The target is the ribonuclease P protein component.

Target sequence: MLPAANRMRRSDEFARTFRRGTRRGTRRLVVHAATTDAGEPPRVGFVVSKAVGGAVVRNRVKRRLRAVLMHRVTDLLPGTLVVVRALPPSANATSAELERDVDGSLTSLGLRAKVVPAR

Starting nanobody, numbered sequentially along the chain: QVQLVESGGGMVQPGGSLRLSCAASGFTFSSSAMSWVRRAPGKGPEWVSYINSNSSVILYADSVKGRFTISRDNAKNTLYLQMNSLKPEDTALYYCARRGSGYNVRDYWGQGTQVTVSS

The predicted pose of the binder on its target:
Amino acid sequence: MLPAANRMRRSDEFARTFRRGTRRGTRRLVVHAATTDAGEPPRVGFVVSKAVGGAVVRNRVKRRLRAVLMHRVTDLLPGTLVVVRALPPSANATSAELERDVDGSLTSLGLRAKVVPAR
Amino acid sequence: QVQLVESGGGMVQPGGSLRLSCAASGFTFSSSAMSWVRRAPGKGPEWVSYINSNSSVILYADSVKGRFTISRDNAKNTLYLQMNSLKPEDTALYYCARRGSGYNVRDYWGQGTQVTVSS
């Protein structure tokens, strides 16, 4: 379960992440990221549109993405905002596929806790 | 090219003290929020402390509160971590990390400095 301190709840945080952020994605999902100056714990939010499917499908996709992010949130630095937006192909994805998509997107954004070699 | 070079690590007995430094170049240090992150053997990264650009916001992980003090000298482009009352569980590779800002959300990490607390 994603800790309460890391859950994005405020609409202005979602809006800032979409408006002021950058993004990387796959065919199944898009990861949006932004920073704040406040130094608050990292916040993670999820958007699963009706195009993904019915309520049961959307809730399942959201639960799977929360499980993936639960183990990644400690890699994020304070003042980081992340929103994962599910796209229709996520409805048929395995948890492993969603995990690879999230990890690849976070790596591309430079938000994994790894040494980043100069290239 | 962003460079972060940590120093000041070493071997120390439990209860001892060390002061870590991080020399920064290749970016405007005085405008950047900074963090210390550690990686214990066989473990993933653990955030330790955060300081914003003007030192008005300072945060610590619960495991180090009261023992560690983060500070910065913007004139010298240097970040510090004073570590007192060291415990064996503080043994780790310590990294300084720069959080991205604006549209550049990428985090940058140094190579790390080893701290070993052992009797």

Every structure and outcome here comes from prediction, not from measurement.

The first round makes Val105Pro in the binder's CDR3, where valine rests against target residues Thr22, Ala33, Ala34, Thr35, Leu109 and Leu111. The variant scores far below the starting design, which remains the incumbent. No reliable binding pose emerges. Proline restricts the backbone and removes its amide hydrogen, so it may distort the loop.

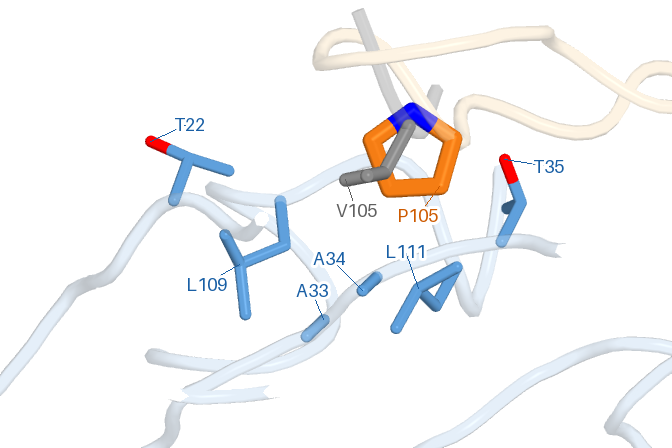
Val105Pro, with the old side chain in gray, the new one in orange, and target residues including Thr22, Ala33 and Leu111 in blue. Dashes in these pictures mark polar contacts in a single prediction; the text counts only contacts that most of the models share.

Arg99Asn shortens a CDR3 residue that touches target Thr35 and Leu77 and hydrogen-bonds to the backbone of Pro78. It scores far below the incumbent and is dropped. The binder cannot be placed with confidence, perhaps because asparagine is too short to reach these partners.

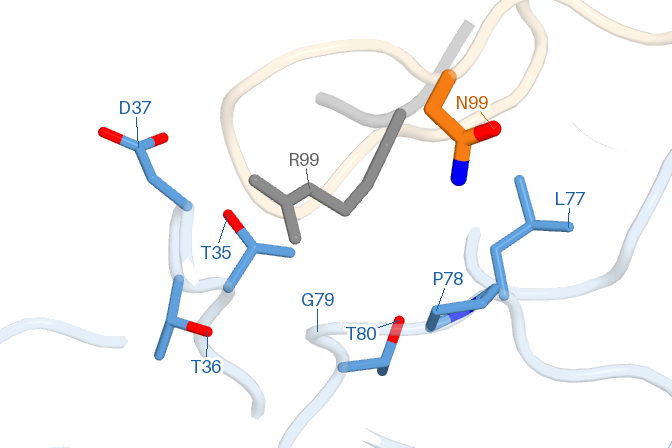
Arg99Asn beside target Thr35, Leu77 and Pro78.

Also in CDR3, Asp107Ile replaces an acid that lies against target Leu77 and shares a main-chain hydrogen bond with Gly110. The two designs score about level, so aspartate stays. Isoleucine keeps both interactions and adds contact with target Leu111, suggesting that a little more hydrophobic surface is not enough here.

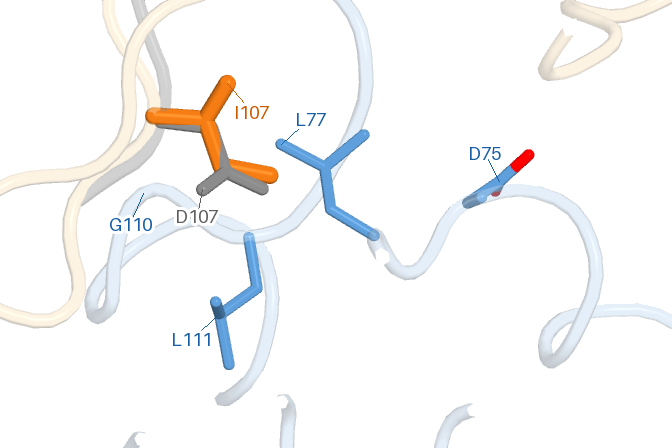
Asp107Ile with target Leu77, Gly110 and Leu111.

Leu59Phe enlarges a CDR2 side chain that meets the target loop at Gly39. This mutation scores below the incumbent and is set aside. The pose becomes uncertain; a rigid ring may fit poorly so close to the target's backbone.

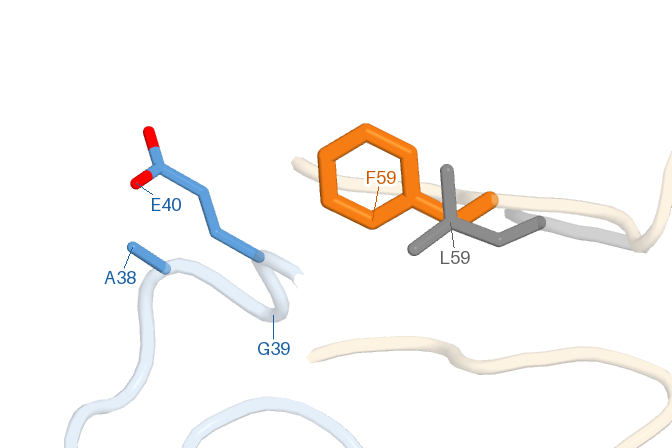
Leu59Phe near target Ala38, Gly39 and Glu40.

Asp107Tyr returns to the binder aspartate beside target Leu77 and Gly110. The variant scores far above the incumbent and takes its place. Tyrosine preserves the main-chain bond, packs against target Leu76, Leu77 and Leu111, and hydrogen-bonds to Thr80 and the Leu77 backbone. Binder Arg99 also gains a bond to the backbone of target Gly79. The site appears to suit a ring that can lie among leucines while bringing a hydroxyl to polar partners.

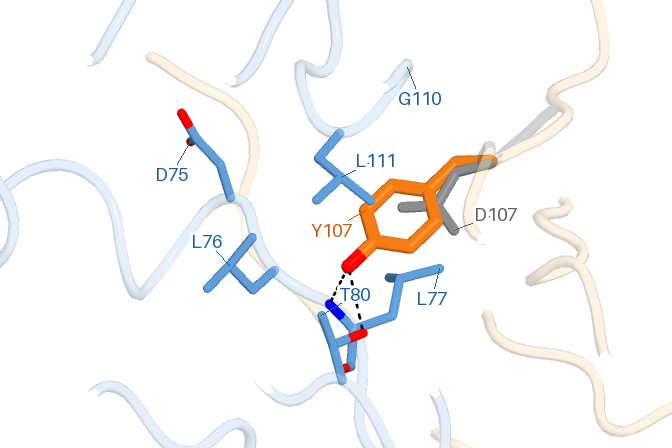
Asp107Tyr among target Leu76, Leu77, Thr80 and Leu111.

With Tyr107 in place, Arg106Tyr alters its CDR3 neighbor, which touches target Gly110 and hydrogen-bonds to the backbone of Ser108, near the end of a helix. The result scores far below the incumbent, and arginine is retained. There is no dependable pose to inspect, but a stiff, neutral ring plausibly suits the helix's exposed carbonyls less well than a flexible cation does.

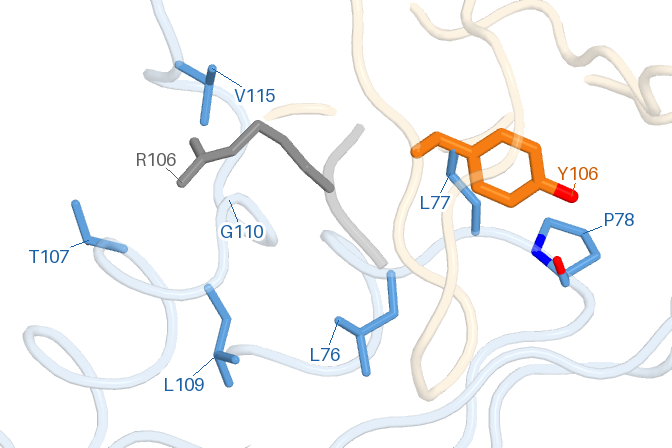
Arg106Tyr laid onto the earlier design's pose, with target Thr107, Leu109 and Gly110.

The next round makes Arg99Gln. In the incumbent, this arginine touches target Thr35 and Gly79 and bonds to the backbones of Thr36, Pro78 and Gly79. Glutamine scores far above it and is carried forward with Tyr107. It contacts target Leu77 and keeps only the bond to Pro78, while binder Val105 loses touch with target Thr35. The contacts alone do not explain the gain, though a smaller, neutral residue may sit more easily near Tyr107.

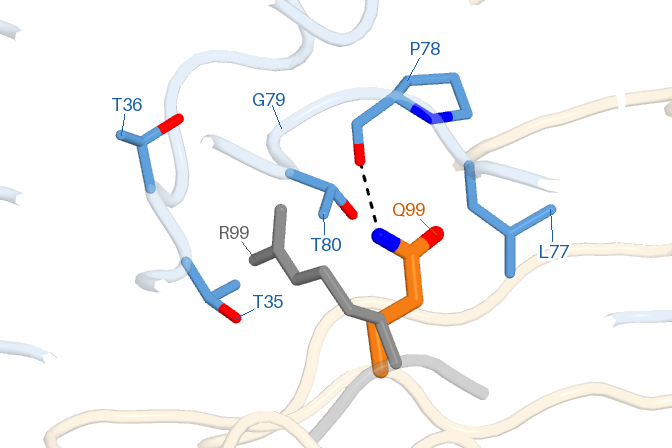
Arg99Gln with target Thr35, Thr36, Leu77, Pro78 and Gly79.

Arg106Lys exchanges one cation for another where the binder bonds to target Ser108 and touches Gly110. It scores on a par with the incumbent and is not adopted. Lysine keeps the Gly110 contact without the hydrogen bond, so charge or flexibility probably matters more than that bond.

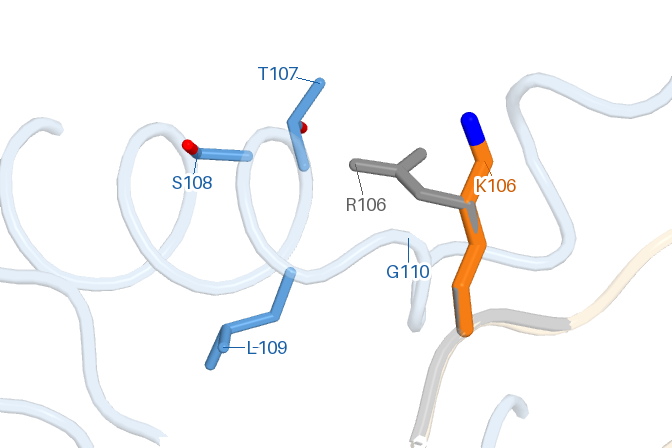
Arg106Lys beside target Ser108 and Gly110.

In CDR2, Asn52Tyr replaces an amide that lies against target Asp37 and hydrogen-bonds to its backbone. The variant scores below the incumbent, which stands. Tyrosine still touches the aspartate but loses the bond, a likely cause of the decline.

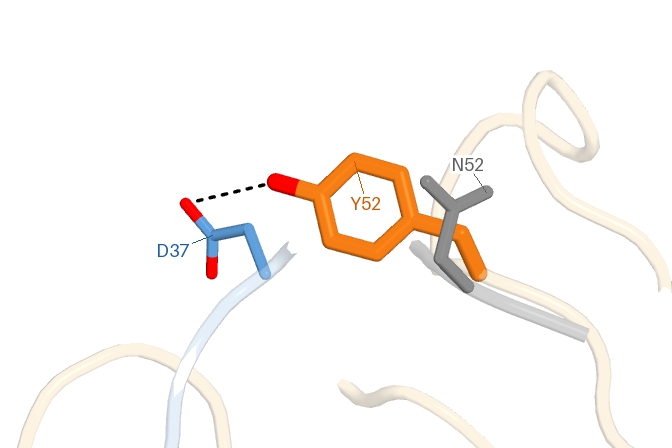
Asn52Tyr next to target Asp37.

Tyr107Arg changes the binder ring that sits among target Leu76, Leu77 and Leu111 and bonds to Thr80. Arginine scores far below tyrosine and is discarded. The prediction settles on no trustworthy pose, possibly because a charge is costly to bury among leucines.

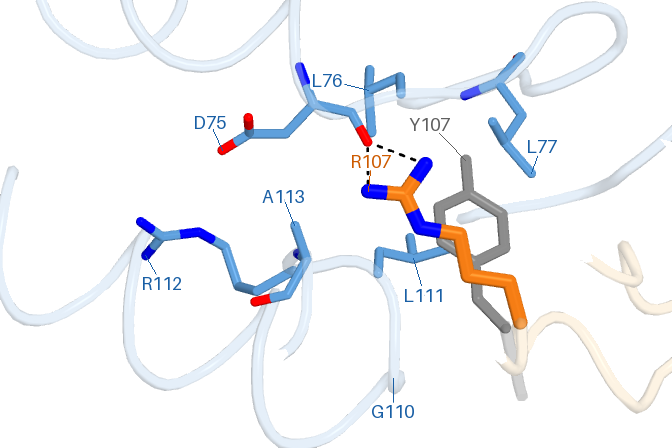
Tyr107Arg with target Asp75, Leu76, Leu77 and Leu111.

Ser53Arg lengthens a CDR2 residue that hydrogen-bonds to target Asp37 through both backbone and side chain. The design scores about even with the incumbent, leaving serine in place. A salt bridge to the same aspartate replaces those bonds, and binder Arg39 gains a bond to the backbone of target Lys114. One set of polar interactions seems to be traded for another of similar worth.

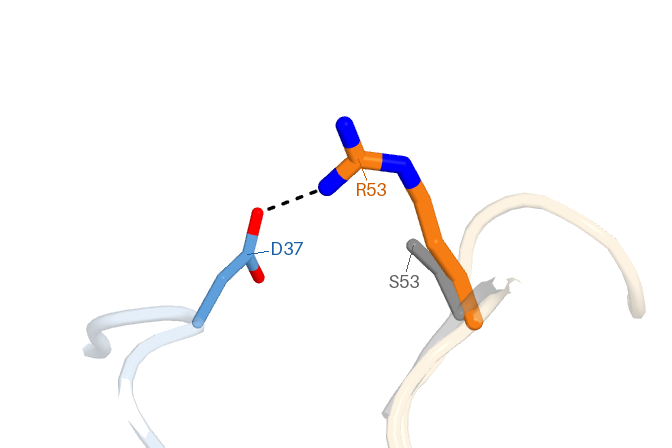
Ser53Arg next to target Asp37.

Gln99Leu removes the binder amide that touches target Leu77 and bonds to the Pro78 backbone. Leucine scores level with glutamine, which is kept. The new side chain packs against target Thr35, Leu77 and Gly79, so nonpolar contact from a residue of similar size can apparently make up for the hydrogen bond.

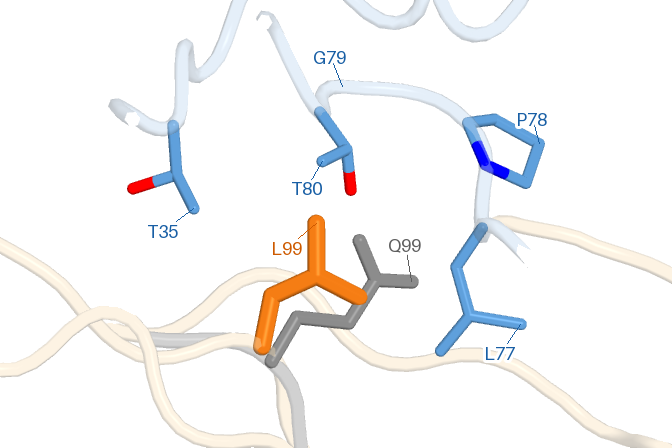
Gln99Leu among target Thr35, Leu77, Pro78 and Gly79.

Asn52Glu puts an acid where the binder's asparagine bonds to the backbone of target Asp37. It scores below the incumbent and goes no further. Glutamate only grazes target Asp37, Ala38 and Gly39. Contacts shift elsewhere too, with binder Gln99 leaving target Leu77 and Pro78 for Thr80. The lost bond at position 52 is again a likely cause, perhaps compounded by repulsion between the acids.

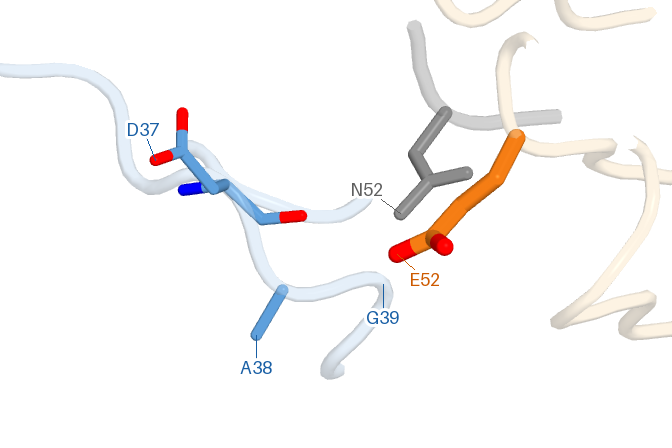
Asn52Glu near target Asp37, Ala38 and Gly39.

Gln99Phe brings an aromatic ring to the binder position facing target Leu77 and Pro78. The variant scores far below the incumbent, so glutamine stays. Phenylalanine touches target Thr35 and Leu77 without bonding to Pro78, and binder Gly100 and Val105 pick up interactions with target Thr35. Since leucine gives up the same bond harmlessly, the ring's bulk or shape is the more probable problem.

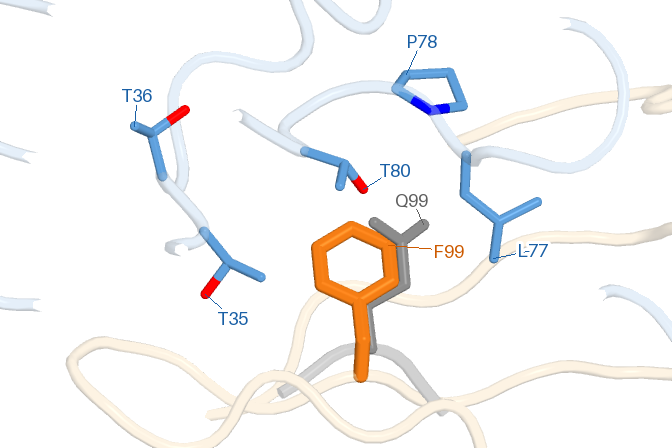
Gln99Phe with target Thr35, Leu77 and Pro78.

Tyr103Trp enlarges a CDR3 ring that leans on target Arg20 and Gly21. It scores much the same as the incumbent and is not taken up. Tryptophan meets the same residues, and its extra surface seems to find little use.

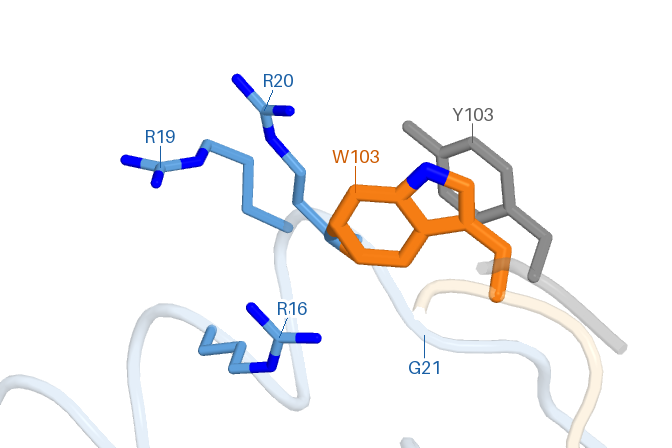
Tyr103Trp beside target Arg20 and Gly21.

Val105Ala trims the binder side chain that now contacts target Thr22, Ala33, Ala34 and Leu111. Alanine scores roughly level with valine, and the incumbent holds. Only the contacts with the target alanines survive, while binder Arg106 comes near the like charge of target Arg24. This tolerance suggests that proline's earlier penalty arises from backbone geometry more than from lost packing.

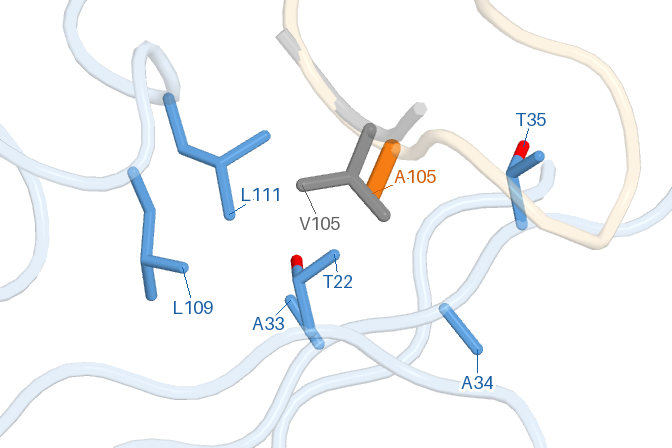
Val105Ala with target Thr22, Ala33, Ala34 and Leu111.

Tyr107Phe deletes the hydroxyl through which the binder bonds to target Thr80 and the Leu77 backbone. The mutation scores far below the incumbent and is rejected. The ring still meets the target leucines and the main-chain bond to Gly110 persists, but the hydroxyl's bonds vanish, and binder Gln99 shifts from target Leu77 and Pro78 to Thr35 and Thr80. The hydroxyl therefore appears central to tyrosine's advantage, and may also help position Gln99.

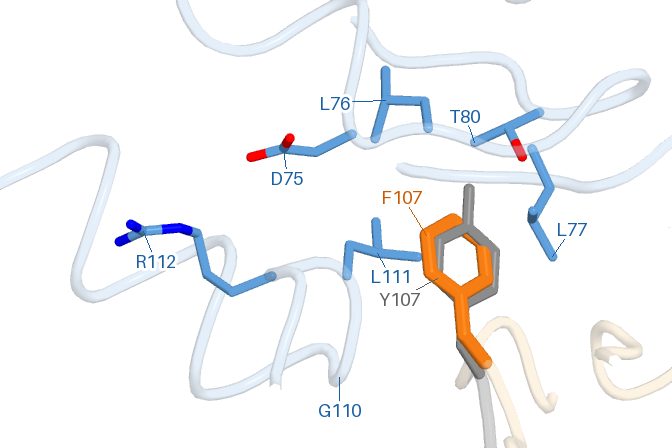
Tyr107Phe among target Leu76, Leu77, Thr80 and Leu111.

The best design overall carries Arg99Gln and Asp107Tyr. It scores far above the starting nanobody, and its interface is predicted with confidence.

Final sequence: QVQLVESGGGMVQPGGSLRLSCAASGFTFSSSAMSWVRRAPGKGPEWVSYINSNSSVILYADSVKGRFTISRDNAKNTLYLQMNSLKPEDTALYYCARQGSGYNVRYYWGQGTQVTVSS

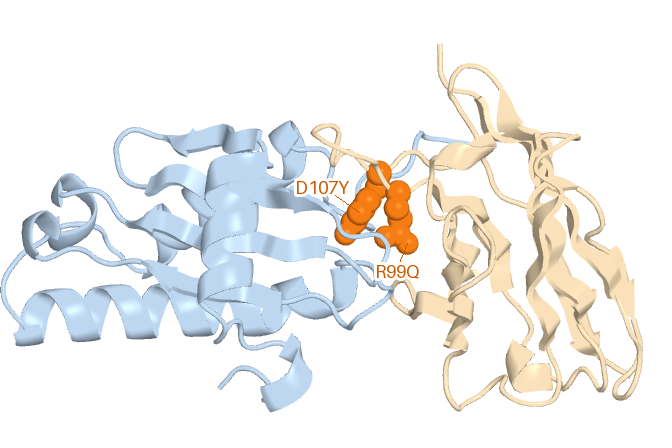
The whole final complex, with the target in pale blue, the binder in pale orange, and the side chains from Arg99Gln and Asp107Tyr as orange spheres.

Against this target, the predictions favor an interface built around binder positions 107 and 99. Position 107 calls for tyrosine, with its ring among the target's leucines and its hydroxyl bonded to Thr80 and the Leu77 backbone; aspartate, isoleucine, phenylalanine and arginine are no substitutes. Alongside it, position 99 does best with a medium-sized, neutral side chain, either glutamine or leucine.

In support, the binder is best served by a flexible cation at 106, a small nonpolar residue at 105, leucine at 59, and asparagine at 52 to bond with the backbone of target Asp37. Arginine at 53 and tryptophan at 103 are tolerated without benefit. For predicted binding, the choices to avoid are proline at 105, asparagine or phenylalanine at 99, tyrosine at 106, phenylalanine at 59, and tyrosine or glutamate at 52.